Researcher: This site sets greasy helical side chains among charged ones, so a binder has to cover the former while accommodating the latter. The target is an NAD(P)(+)--arginine ADP-ribosyltransferase from Rotaria socialis.

The target sequence: MAYESAKAIWWYTRESFLYRVMNKALRVRNTELIFLFRTVIRDIYEQLLAHQCQKCVTVYRGQILSIVEYKKLQESRGSIISLNSFLSTSLNRKIAERFVQQNMYLCASGDYVVAIFEIEADPTVVCMNNDKTKNRRPFAQIDELSYYCGEESEVLFMLGSIFRLNEISGDQASSSSSSADATMSIIRMTLCSDHDSDLKQLKGVHYA

The starting 70-residue minibinder: MRAHAVYLRYDGGFNMEEVEGDSEEEIERKLRRIAEEINREAKSPKERVRKIIGFFYDENDEITIKEYLV

Here is the predicted structure of the unmutated complex.
């Protein structure tokens, strides 16, 4: 199937392999693939920018975390984190809750935590004075662009989006059931800009 | 076993496919057959496939890259 720029998000959502293949190409430094995938990333960026959310939204993502990953997040409370991936979320909390319910059994071994990421995203953080030329990390509801045709009320965040990790709390599933101690974690984050004062300090230390 | 492939064309465009097979040899035959189909539909020499890059997944879901000349 031939690739088309107007279908970049359609390709991304249909075949999650694009993300994995892009990451592998970067790791092995295959110049030809890196150049090709930079084109795909740019096309996704342009689609997100054209559909940038105009109002503050709260979005949700269900996630399985290893206990090692979870502890690292706990150590990062209050910190700013940058994602090296596109982040797929939903406006519908029930989608994240369903994911948690379907995967709660993994917590019994003690090796995993099932979590809901709850993210506050204010477009003024990325769209300074409504100037689209300054928006380097757009986020958009992609229902009409997605292969799945809007079944999930999906909001996609641009590669490299930056978040403040505000809070991690334990929440037991509303199970009145027995000692099956399925524990769900709620991880609350807020979208940040490149010009956040805390980020400027970190950037000066990290990559001068 | 499954694989993904990128078909690089002379015009700078590309095609993508997913294939399955019982061996890397079977998958390579399928990848080459798809390249032949792309070339049959090409309207100019620039639309022809110049290289196939295969992405193979092992038992640990790790990716190995292989390149095939067309």
């Amino acid at each position: 199937m031939a690739y088309e720029s107007a279908k970049a998000i359609w390709w991304y959502t249909r075949e999650s392999f694009l993300y994995r293949v892009m990451n592998k190409a970067l790791r092995v430094r295959n110049t030809e693939l890196i150049f090709l995938f930079r084109t795909v990333i740019r096309d996704i960026y342009e689609q997100l920018l054209a559909h940038q959310c105009q109002k503050c939204v709260t979005v949700y993502r269900g996630q399985i975390l290893s206990i090692v990953e979870y502890k690292k997040l706990q150590e990062s409370r209050g910190s700013i984190i940058s994602l090296n991936s596109f982040l797929s979320t939903s406006l519908n909390r029930k989608i994240a809750e369903r994911f948690v319910q379907q995967n709660m059994y993994l917590c019994a071994s003690g090796d995993y935590v099932v979590a809901i990421f709850e993210i506050e995203a204010d477009p003024t953080v990325v769209c300074m004075n409504n100037d689209k030329t300054k928006n380097r990390r757009p986020f958009a509801q992609i229902d009409e662009l997605s292969y799945y045709c809007g079944e999930e009320s999906e909001v996609l965040f641009m590669l490299g989006s930056i978040f403040r990790l505000n809070e991690i709390s334990g929440d037991q599933a509303s199970s009145s059931s027995s000692s099956a101690d399925a524990t769900m974690s709620i991880i609350r984050m807020t979208l940040c800009s490149d010009h956040d004062s805390d980020l400027k300090q970190l950037k000066g230390v990290h990559y001068a | 076993m499954r694989a993904h492939a990128v078909y690089l064309r002379y015009d700078g465009g590309f095609n993508m496919e997913e294939v399955e097979g019982d061996s890397e040899e079977e998958i390579e035959r399928k990848l080459r057959r798809i390249a032949e189909e792309i070339n049959r539909e090409a309207k100019s020499p620039k639309e022809r496939v110049r290289k196939i890059i295969g992405f193979f997944y092992d038992e640990n879901d790790e990716i190995t890259i292989k390149e095939y000349l067309v």

Modeller: Every structure and outcome here is predicted, not measured. Each mutant is compared with the baseline, the best design so far.

Researcher: Binder R50 and K51, on strand 3, form salt bridges with target E32. On strand 4, I63 touches target R20 and K24. What's the verdict on R50→N, K51→E and I63→V?

Modeller: Predicted to be detrimental, with no reliable docking. Replacing two positive charges with an amide and an acid probably suits target E32 poorly, though no swap is isolated.

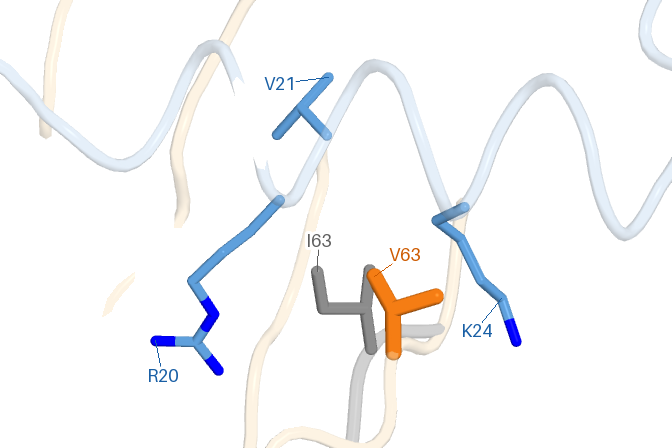
I63→V near target R20, V21 and K24, overlaid on the earlier design's pose, with the old side chain gray, the new orange and target residues blue. These views use one predicted model apiece and draw its polar contacts as dashes; the description keeps to bonds found in a majority of the models.

Researcher: Binder M16, on strand 2, touches target Y3, W11 and F17 and pairs backbones with target M1. Does M16→S weaken binding?

Modeller: No, predicted binding looks unaffected. Serine keeps the pairing and hydrogen-bonds to target W11, perhaps offsetting the lost bulk.

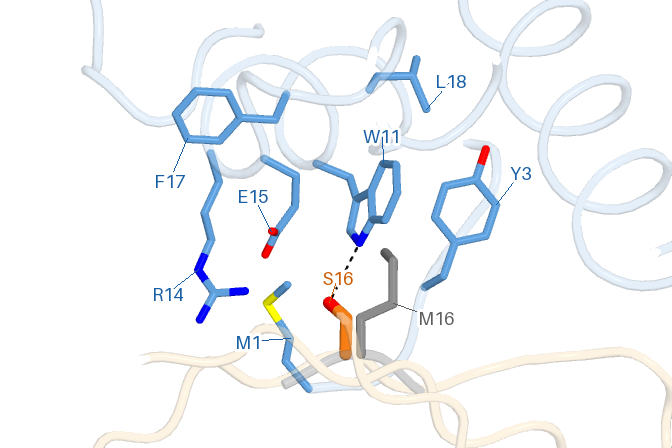
M16→S near target M1, W11 and F17.

Researcher: Binder H4, on strand 1, rests against target F17. Is H4→D with M16→L and R50→Y an improvement?

Modeller: No, it's predicted to be on par. D4 bridges to target R20, L16 reaches target L18, and Y50 hydrogen-bonds to target E32. Binder D61 loses its bonds to target R20, so gains and losses may cancel.

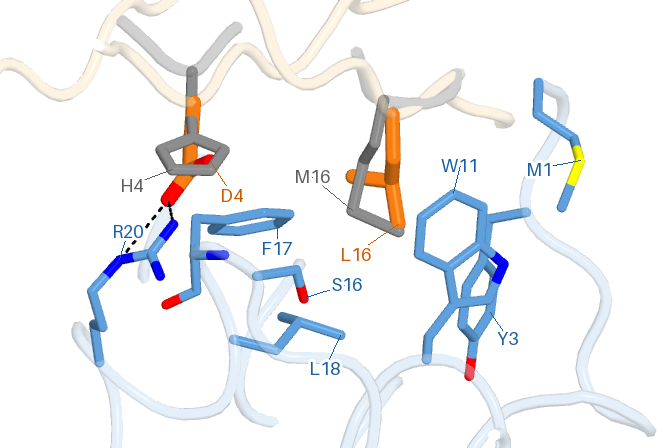
M16→L and H4→D near target W11, F17 and R20.

Researcher: Binder E17 hydrogen-bonds to target M1's backbone, F55 covers target V21 and L33, and I65 touches target K24. With E17→Y, F55→M and I65→Y, is binding stronger or weaker?

Modeller: Weaker, by prediction, and the placement is uncertain. Losing a ring over that hydrophobic patch could matter, but any of the swaps may be responsible.

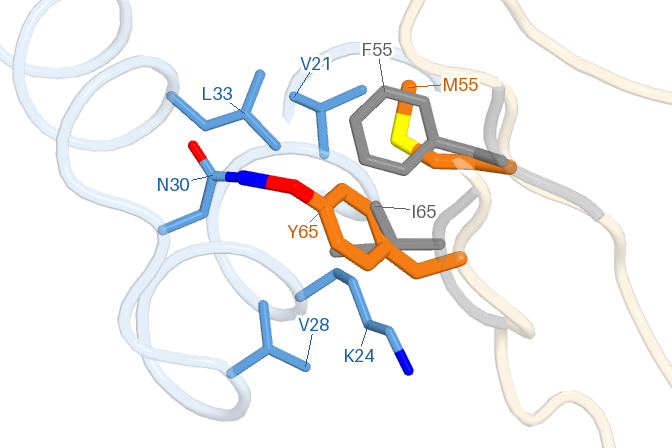
I65→Y and F55→M near target V21, K24 and L33.

Researcher: Binder I53, on strand 3, contacts target L33. True or false: I53→Y would boost affinity.

Modeller: True, predicted affinity goes up, and this becomes the baseline. Tyrosine keeps target L33, reaches N30 and E32, and hydrogen-bonds to E32. A ring with a polar tip seems suited to this boundary between grease and charge. Binder I65 also gains target L33, and binder E62 bridges to target R27.

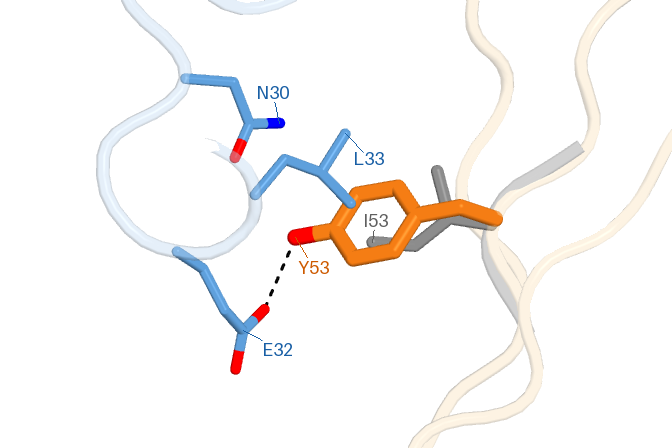
I53→Y near target N30, E32 and L33.

Researcher: Binder I63 now touches target R20, V21 and K24, and its backbone bonds to K24. Is binding worse or better with I63→V alone?

Modeller: Neither; the prediction is about unchanged. Valine gives up target V21 but keeps the rest, so the extra carbon seems dispensable.

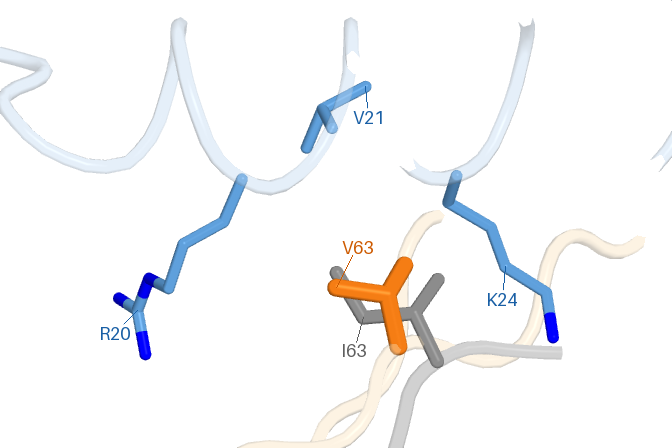
I63→V near target R20, V21 and K24.

Researcher: Binder R50 still pairs with target E32. Your verdict on R50→P?

Modeller: Detrimental, as modelled. Proline makes no lasting target contact, and binder E62 and I65 lose target R27 and L33. Unlike arginine or tyrosine, it cannot donate a hydrogen bond, and it may distort the strand.

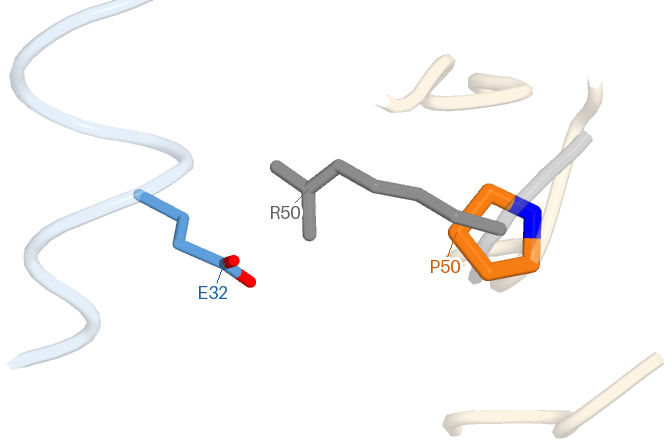
R50→P near target E32.

Researcher: Binder H4 touches target F17, Y7 has no stable target contact, and I63 lies against target R20, V21 and K24. Do H4→D, Y7→F and I63→V together weaken binding?

Modeller: Yes, they're expected to. D4 bridges to target R20 and F7 stays uninvolved, while V63 touches only target K24. Binder D61, E62 and I65 also lose contacts, suggesting a loosened strand 4.

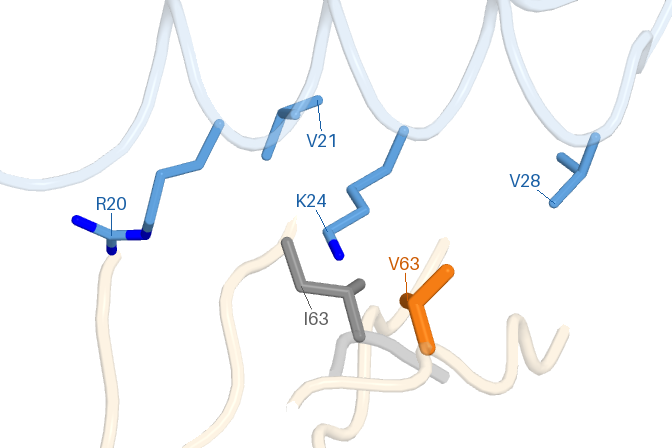
I63→V near target R20, V21 and K24.

Researcher: In this baseline, binder M16 touches target W11 and pairs with target M1. Does M16→L improve on it?

Modeller: No, the prediction is level. Leucine reproduces both contacts, as a similarly sized hydrophobe might.

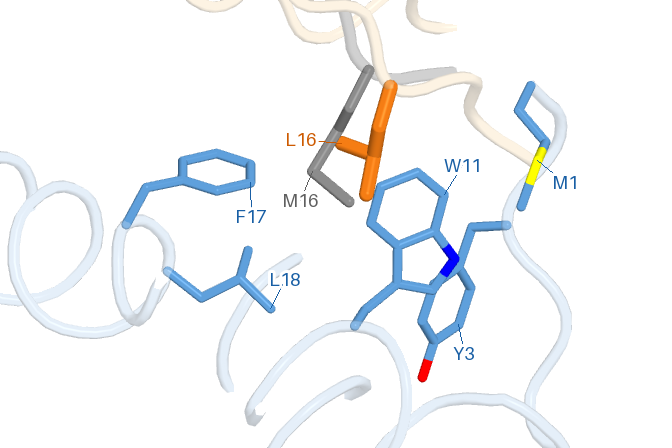
M16→L near target M1 and W11.

Researcher: Binder I65, on strand 4, spans target K24 and L33. Stronger or weaker with I65→V?

Modeller: Weaker, in the prediction. Valine keeps target K24 but appears too short for L33. The trim tolerated at binder position 63 is costly here.

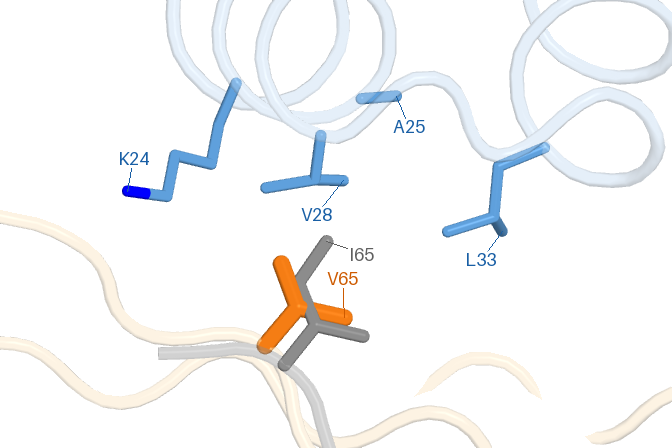
I65→V near target K24 and L33.

Researcher: Binder Y53 touches target N30, E32 and L33, hydrogen-bonding to E32. True or false: Y53→H would raise affinity.

Modeller: False; computed affinity goes down. Histidine retains only target L33, presumably lacking tyrosine's reach.

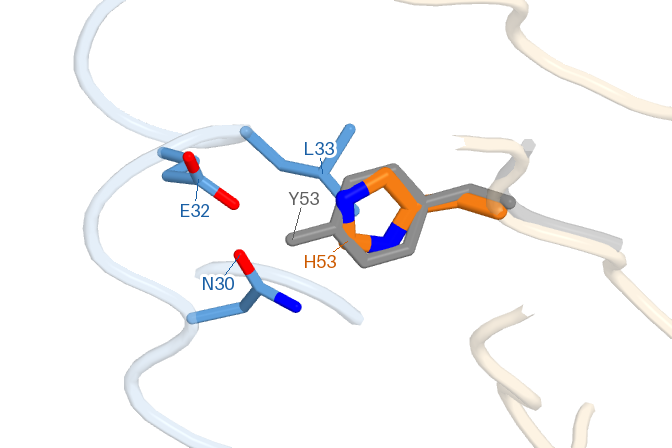
Y53→H near target N30, E32 and L33.

Researcher: Take that tyrosine again, with binder E62, which bridges to target R27, and I63, against target R20, V21 and K24. Worse or better with Y53→I, E62→N and I63→S?

Modeller: Predicted worse. I53 touches only target L33, N62 loses the bridge, and S63 keeps just the backbone bond. Undoing the tyrosine probably contributes, but the other losses can't be separated from it.

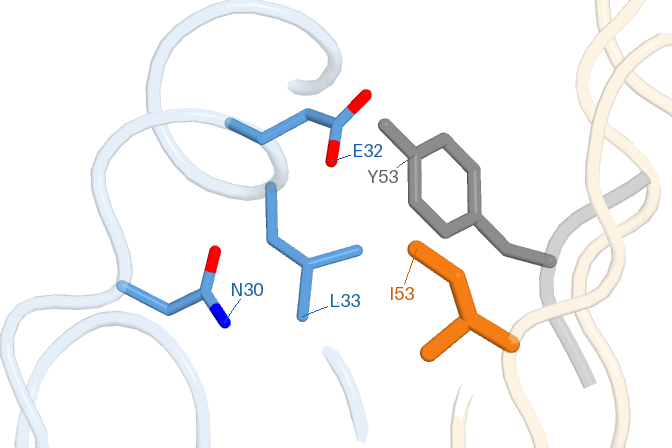
Y53→I near target N30, E32 and L33.

Researcher: Binder E17, on strand 2, bonds to target M1's backbone. How do you judge E17→D?

Modeller: Neutral, by prediction. The shorter acid loses that bond and only grazes target F17, so the bond seems to add little.

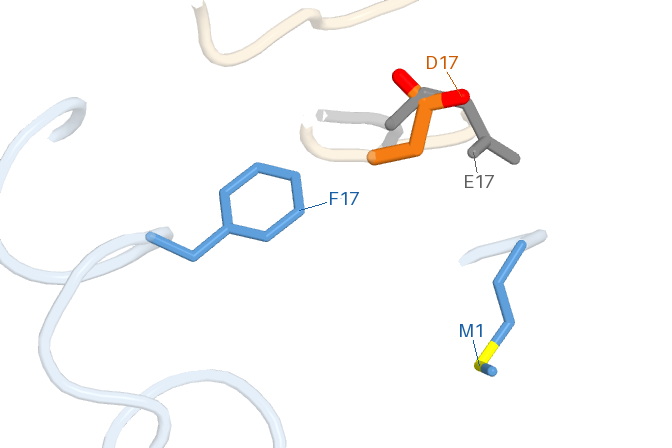
E17→D near target M1 and F17.

Researcher: Back to binder I65, against target K24 and L33. Does I65→D weaken binding?

Modeller: Yes, the predicted drop is large. Aspartate gains a salt bridge to target K24 but abandons L33, and binder Y53, D61 and E62 lose contacts. An ion pair apparently cannot replace hydrophobic cover here.

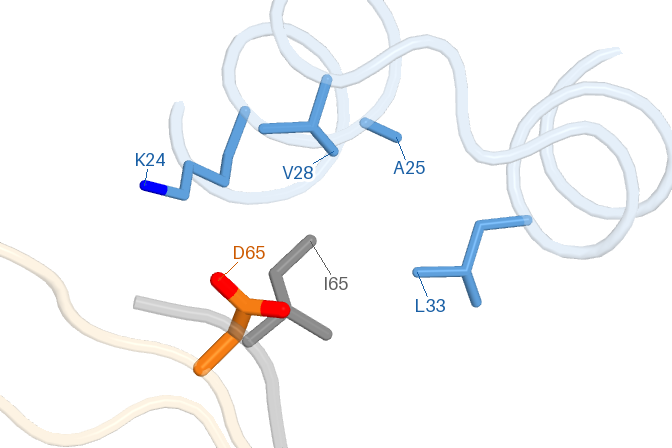
I65→D near target K24 and L33.

Researcher: Binder D61 bonds to target R20 through both charge and backbone, while I63 and I65 flank target K24. Is D61→A with I63→F and I65→Y an improvement?

Modeller: No, it's a predicted step backward. A61 lets go, F63 keeps target R20, V21 and the backbone bond to K24, and Y65 trades target L33 for V28 and N30. Either the lost bridge or the lost L33 contact could explain it.

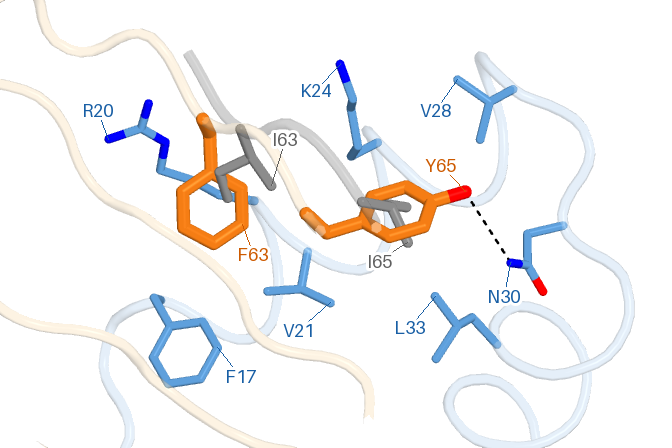
I63→F and I65→Y near target R20, K24, V28 and L33.

Researcher: Binder H4 touches target F17, M16 meets target M1 and W11, and K46, in a loop, has no steady partner. Stronger or weaker with H4→D, M16→S and K46→R?

Modeller: Stronger, as modelled, making a new baseline. S16 hydrogen-bonds to target W11, D4 stays on target F17 despite the like charge of target E15, and R46 remains uninvolved. Binder V6 and F55 gain target F17, and binder F14 gains target W11. Closer packing may explain the gain, but no single swap earns the credit.

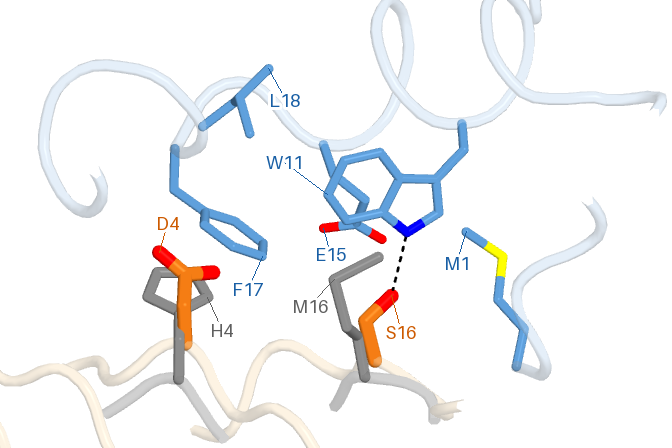
M16→S and H4→D near target W11, E15 and F17.

Researcher: Binder L8 touches target E32 and L36. F14 nestles among target Y3, W11, L36 and V40, pairing backbones with Y3, and I63 still meets target R20, V21 and K24. True or false: L8→Q, F14→M and I63→L would boost affinity.

Modeller: False; predicted affinity falls sharply, and no dependable pose emerges. Removing a ring and adding polarity near target L36 plausibly disrupts that hydrophobic cluster, though the swaps are confounded.

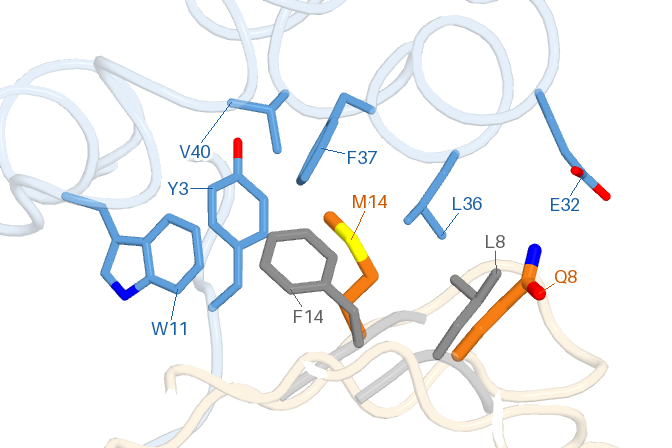
F14→M and L8→Q near target Y3, W11, L36 and V40.

Researcher: Binder Y7 has no regular partner, E17 bonds to target M1, and I63 touches target R20, V21 and K24. Worse or better with Y7→F, E17→D and I63→V?

Modeller: Predicted better, so all three are kept. F7 and D17 make no persistent target contact, and V63 gives up target V21. The contacts don't explain the gain. D4, F7 and V63 together fared worse earlier, so the surrounding sequence seems to matter.

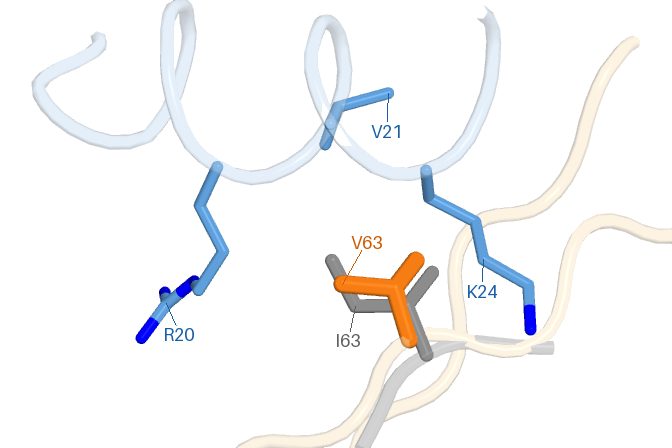
I63→V near target R20, V21 and K24.

Researcher: Which design is best overall?

Modeller: That last mutant, carrying H4→D, Y7→F, M16→S, E17→D, K46→R, I53→Y and I63→V. It is predicted to bind far better than the start, with a confidently modelled interface.

Its sequence: MRADAVFLRYDGGFNSDEVEGDSEEEIERKLRRIAEEINREAKSPRERVRKIYGFFYDENDEVTIKEYLV

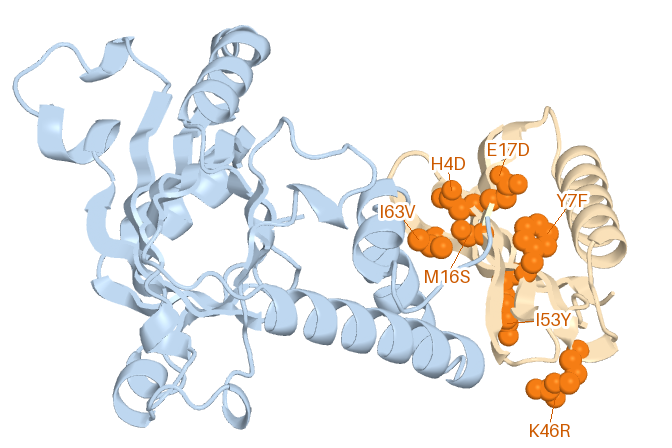
The final complex, with the target pale blue, the binder pale orange and side chains that differ from the start as orange spheres.

Researcher: So what does this target want from a binder?

Modeller: The predictions favor a sheet that pairs with target M1 and Y3 through binder positions 16 and 14 and lays hydrophobic side chains across the helices. Single swaps most clearly support tyrosine at binder 53, reaching target E32 and L33, and isoleucine at 65, spanning target K24 and L33.

Binder L8, F14 and F55 look worth keeping, though they change only in combinations. So do the charge pairs: binder R50 and K51 with target E32, binder D61 with target R20, and binder E62 with target R27. Binder 16 tolerates serine, leucine or methionine, and 63 takes isoleucine or valine, depending on context. The predictions disfavor proline at 50, shorter side chains at 53 or 65, and above all an acid at 65.